A binder for this site on the Streptomyces beta-hydroxyacyl-ACP dehydratase has to satisfy the backbone hydrogen bonds of an exposed strand edge, cover the hydrophobic surface beside it, and accommodate charged and aromatic residues around the rim. All structures and binding outcomes here are computed, not measured.

Target: MSPACTPVAGRIEHGTAPDGTARVSMTVGPGEPVFPGHYPGFPIFPGVCVIEFLHRGALAAAPEPDHTWVLSGIESARFTNPVFPGDTLTADLTWRRDGADGRCSASVTGPRGGVARIALRFEDEGAR

Starting 63-residue minibinder: RPPFDEDEWDVEARIRSREELLRMTDEELAKLDGAPPKDVAPEARRRWYEFIRRYLRRIFGIR

This is the structural model for those sequences.
Amino acid sequence: MSPACTPVAGRIEHGTAPDGTARVSMTVGPGEPVFPGHYPGFPIFPGVCVIEFLHRGALAAAPEPDHTWVLSGIESARFTNPVFPGDTLTADLTWRRDGADGRCSASVTGPRGGVARIALRFEDEGAR
Amino acid sequence: RPPFDEDEWDVEARIRSREELLRMTDEELAKLDGAPPKDVAPEARRRWYEFIRRYLRRIFGIR
């Protein structure tokens, strides 16, 4: 079993929304490693892969970029549309600090509208 | 074009702590998954949730 297995192979693009908000996007390719198993004959990009897309985006946009941030909770995750091969996902990320914790919230959109609204909680484990 | 009801995809989930993650059932984790096709083989479903648990534990800093 490969220990480096990430559920998301797609390249995450990093940018800034017009209002200065950190933005991430990716195109979900038909070659994503989750699709043969999720589901045979009916590929759907799983919600946990949307979370991984946001997790990587959140880490890249985190305050204190030389600090290590570790996920400590999924405060909320609401999924409202499926994601299929070929879809491009976009999310604007909002970070807020709360003492030693941080929270990153995102609304994820795709070609058919809103895909998910997700709030992640992180612990700041200090400078590397 | 989606082969499933849009209402099935309006799903809310949370994992409030590492302790909660460690005790979650497959039914609870399914909310992070979406509406699967009805005919997914039980063994494939089991392998999927084994993978999801391993992945989530890793990003939560467990193990």

The binder's strand, V11 to I15, pairs with target residues I74 to F79. Its second helix meets target G47 and V48, and its third runs across target V48, E52 and L71.

## Trial 1: P3I and L32R

With P3I and L32R, the binder is predicted to be far looser than the starting design. Binder P3 originally touches target F42, and binder L32 hydrogen-bonds through its backbone to target G47 and V48. The variant cannot be placed reliably. A charge near hydrophobic target I51 and F79 may be costly, but either replacement could be responsible, and both are dropped.

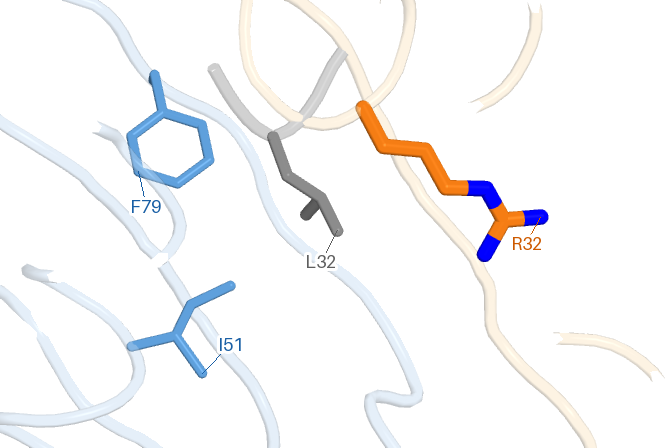
L32R near target I51 and F79, with the old side chain gray, the new one orange and target residues blue. In every panel, a dashed line is a polar contact in that particular model; a bond that most other predictions lack is treated as absent in the text.

## Trial 2: L32F and F60L

What L32F and F60L do to predicted binding is leave it about as is. Binder F32 keeps the backbone bonds and reaches target V48, I51 and I74, while the smaller L60 in the third helix lets go of target I74. A gain and a loss may be cancelling. The starting sequence remains the working design.

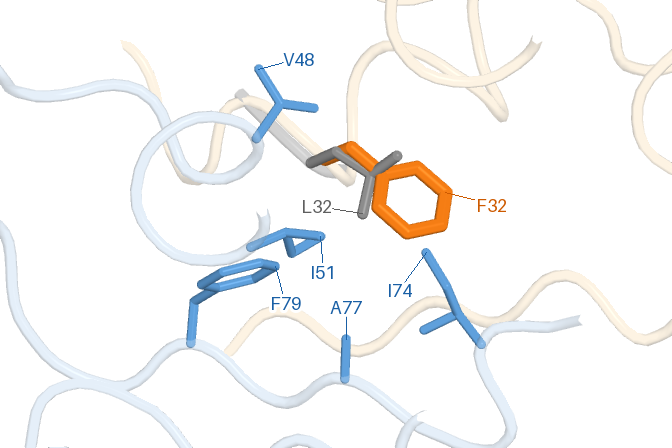
L32F among target V48, I51, I74, A77 and F79.

## Trial 3: E12R and F51W

For E12R and F51W, modelled binding holds. On the binder's strand, R12 lies against target R78 despite their like charges. In the third helix, W51 keeps the contact with target P7 and adds target P3 and V48, but binder Y55 loses target V48 and binder W9 loses target I44. Neither replacement is kept.

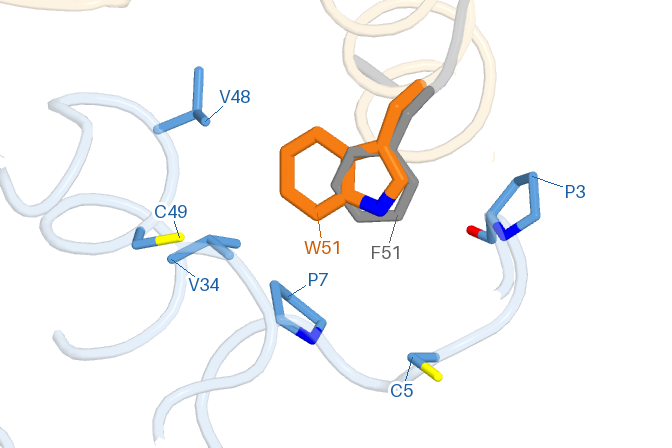
F51W with target P3, P7, V34 and V48.

## Trial 4: F4Y and L32F

A quick look at F4Y with L32F: the pair seems to help predicted binding. In the binder's opening loop, Y4 stays against target F42, P82 and F84 but gives up I44. Binder F32 adds side-chain contact with target I51 and I74, plausibly filling hydrophobic space that leucine leaves open, though neither replacement is tested alone. This becomes the working design.

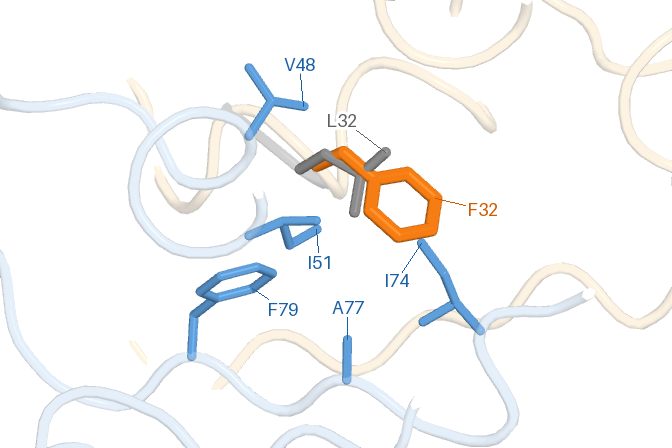
L32F beside target V48, I51, I74 and F79.

## Trial 5: E12R and F51W

Retried on the new background, E12R and F51W give a binder predicted to be about as tight as the working design. Binder R12 rests on target R78 as the glutamate does. Binder F51 already reaches target P7 and V48, so the larger ring apparently has little to add. The pair is set aside.

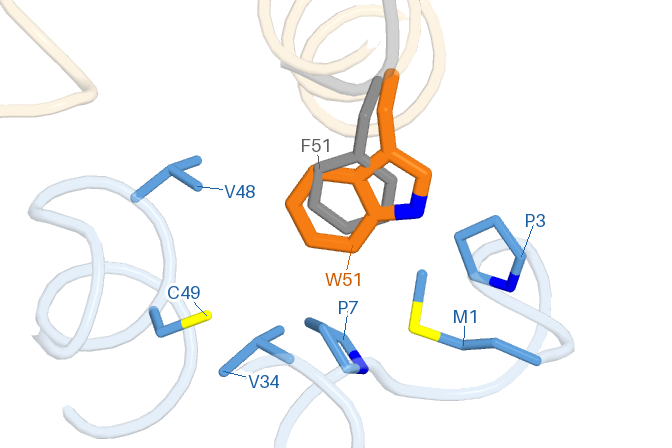
F51W near target M1, P3, P7 and V48.

## Trial 6: R14I and D33M

What R14I and D33M do to computed binding is weaken it. Binder I14 gains contact with target E75 along the strand. In the second helix, D33 hydrogen-bonds to target H38, Y39 and G47; methionine retains only a backbone bond to H38 and leans on Y39. Losing that polar network is a likely cost, and neither replacement is kept.

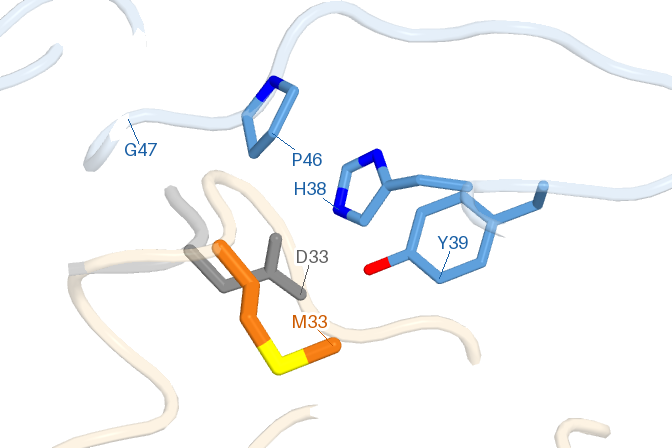
D33M with target H38, Y39, P46 and G47.

## Trial 7: E12A and R16I

For E12A and R16I, predicted binding worsens greatly. Binder A12 hardly reaches target R78, loop residue 16 loses its backbone hydrogen bond to target R121, and binder I15 slips off the side of target I74. This suggests that the strand is less well seated. The working design stands.

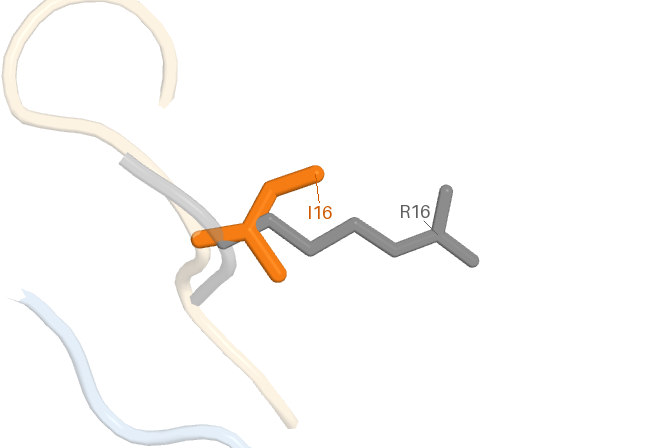
R16I, with no target residue close enough to draw.

## Trial 8: V11F and I15N

V11F with I15N seems to hurt modelled binding badly. Binder V11 and I15 hold the ends of the strand pairing, at target F79 and I74. No dependable arrangement emerges for the variant, so contacts cannot settle the cause. Asparagine's poor strand propensity and phenylalanine's bulk are both candidates, and both replacements are dropped.

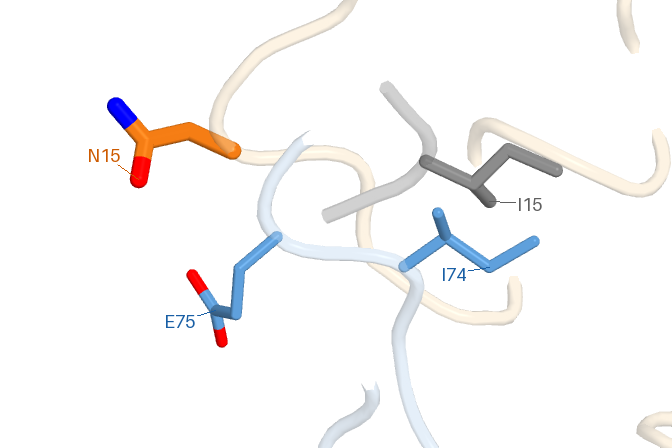
I15N by target I74 and E75, with the variant laid onto the earlier design's pose.

## Trial 9: K31F and P37Y

With K31F and P37Y, the binder is predicted to be looser than the working design. Binder F31, like the lysine, only grazes target F79. Loop residue Y37 keeps target Y39 but loses I44, and binder F32 loses its backbone bond to target G47. Proline may help hold this region in shape. The pair is discarded.

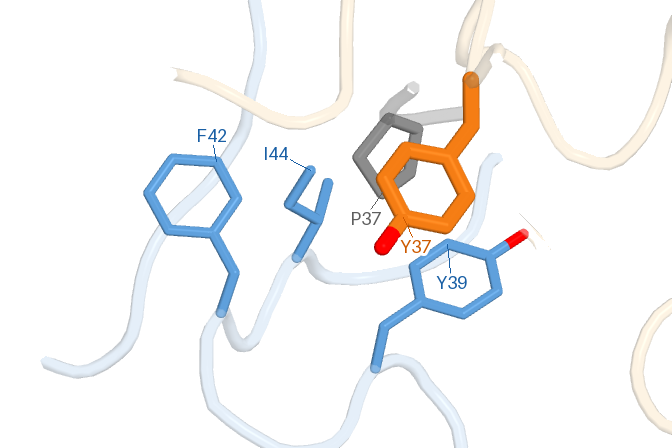
P37Y near target Y39, F42 and I44.

## Trial 10: R18G and V40L

What R18G and V40L do to predicted binding is weaken it. From the binder's first helix, R18 makes a salt bridge with target E123, hydrogen-bonds to the backbone of target L71 and lies against target S72. Glycine gives up nearly all of this, whereas binder L40 still touches target Y39, so the arginine's loss is the likelier cause. Neither is kept.

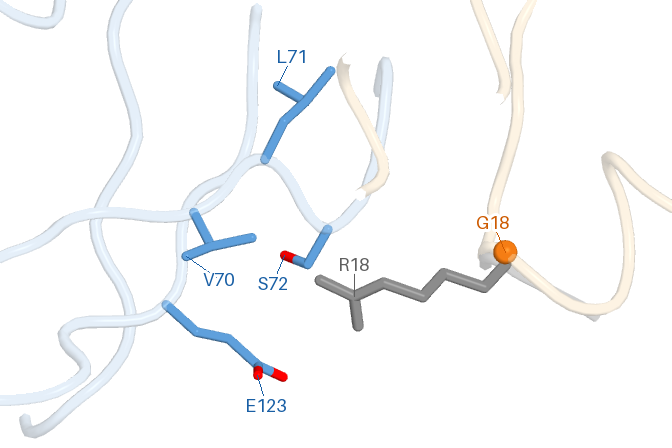
R18G opposite target V70, L71, S72 and E123.

## Trial 11: R54D and I62V

For R54D and I62V, computed binding holds. Neither binder position, in the third helix and the tail respectively, touches the target consistently before or after, which probably explains why even a charge reversal is tolerated. The working design is unchanged.

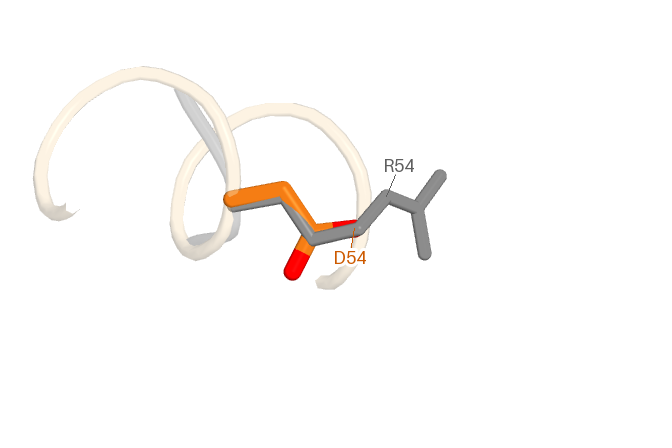
R54D, with no target residue near enough to show.

## Trial 12: I15T and R18M

I15T with R18M looks very damaging to predicted binding. Binder T15 preserves the contacts with target I74. Binder M18 touches target L71 but cannot supply arginine's hydrogen bond or salt bridge, and binder Y55 and L56 come away from target V48. Suspicion again falls on position 18, though threonine may contribute. Both are dropped.

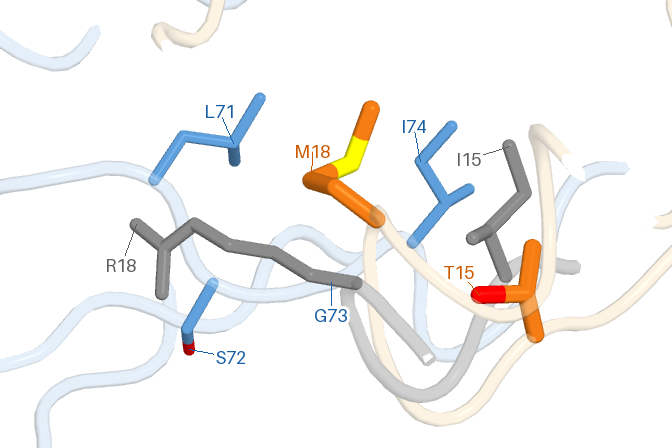
R18M and I15T along target L71 to I74, with the old binder laid onto the new pose.

## Trial 13: E12D and A13I

E12D and A13I give a binder expected to be far looser than the working design. The shorter D12 largely loses target R78, while I13 gains target A77 and F79. Meanwhile, binder P3 and Y4 leave target F42, and binder W9 leaves target I44. Extra bulk on the strand may displace the opening loop. Neither replacement is kept.

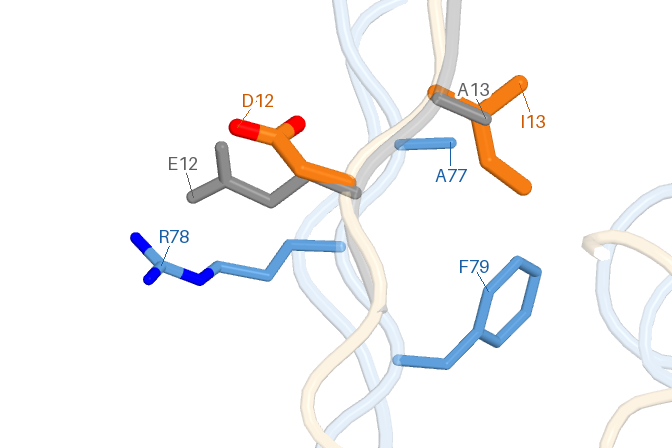
A13I and E12D against target A77, R78 and F79.

## Trial 14: R16H and Y55K

What R16H and Y55K do to modelled binding is leave it roughly where it is. Binder H16 keeps the backbone bond to target R121. Binder K55 trades tyrosine's contact with target P7 for hydrogen bonds to the backbone of target A4 and T6, and forms a salt bridge with target E52. The exchange appears even and is not adopted.

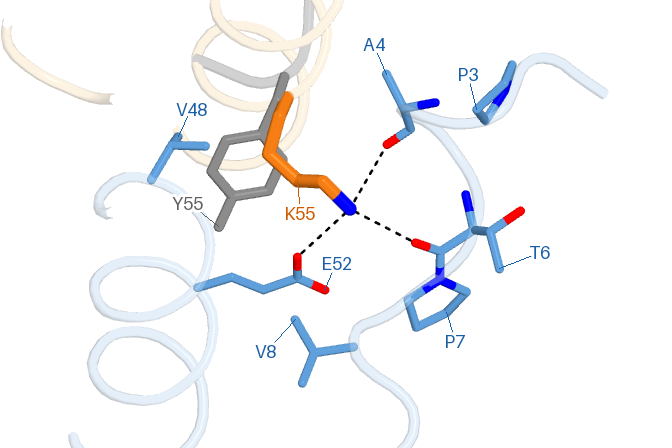
Y55K with target A4, T6, P7, V48 and E52.

## Trial 15: R14K and R18W

For R14K and R18W, predicted binding worsens sharply. Binder position 14 only skims the target strand with either residue. Binder W18 makes no stable contact, forfeiting target L71, S72 and E123, which is the more plausible source of the damage. The working design stays.

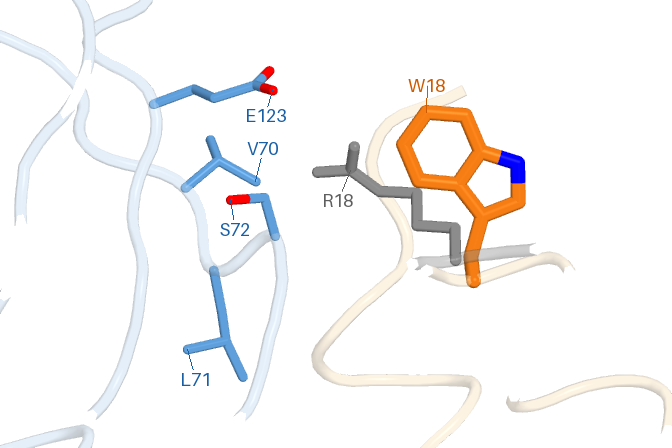
R18W near target V70, L71, S72 and E123.

## Trial 16: E12R and A44I

A quick look at E12R with A44I: the pair seems to help predicted binding. In the binder's third helix, I44 reaches target Y39, where alanine has no lasting contact. Binder R12 stays against target R78, binder V11 now nestles against target F79, and binder W9 loses target I44. Since E12R brings no gain alongside F51W, the new hydrophobic contact is an attractive explanation, but A44I is never tested alone. Both are carried forward.

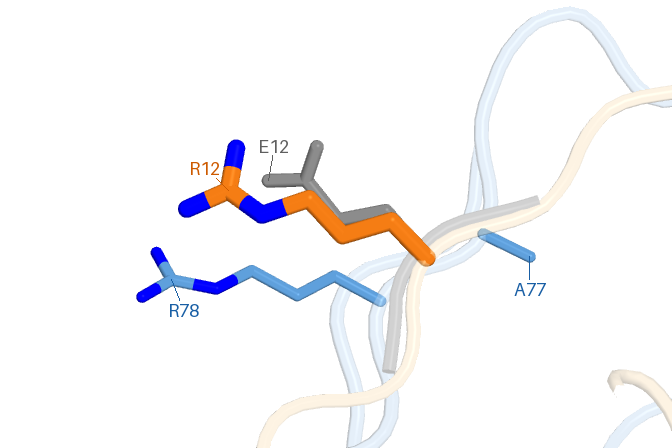
E12R beside target A77 and R78.

## What this target wants

The best design overall comes from trial 16, carries F4Y, E12R, L32F and A44I, and is predicted to bind better than the start.

Final sequence: RPPYDEDEWDVRARIRSREELLRMTDEELAKFDGAPPKDVAPEIRRRWYEFIRRYLRRIFGIR

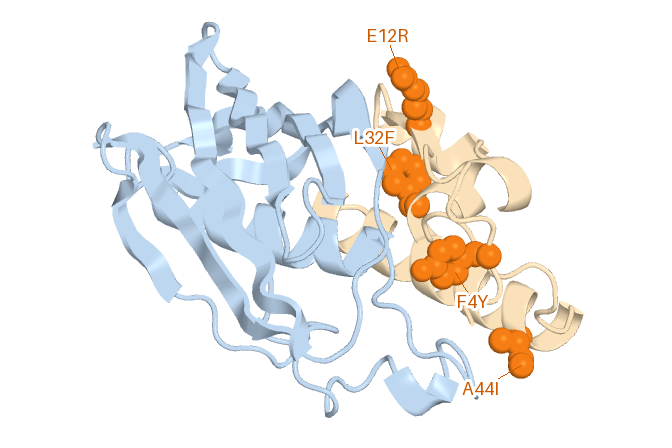
The final complex, with the target pale blue, the binder pale orange and side chains that differ from the start as orange spheres.

The predictions favor intact backbone pairing from binder V11, A13 and I15 to target F79, A77 and I74. Along that strand they lean toward a small residue at 13 and a long one of either charge at 12, beside target R78. They also favor arginine at binder 18 for target E123 and L71, since every variant lacking it fares worse, and a hydrogen-bonding aspartate at binder 33 for target H38 and Y39.

Around these polar anchors, the favored design has aromatic rings at binder 4 and 32, covering the target's F42 and F84 patch and its I51 and I74 patch respectively. Binder P37, V40 and I44 give target Y39 nonpolar neighbours, and the third helix covers target V48 and L71, with some latitude at binder 51, 54, 55 and 60.

Because all replacements come in pairs, these preferences are inferences. On that basis, avoid trading the polar anchors for hydrophobic groups, crowding the strand, or losing the backbone bond from binder 16 to target R121.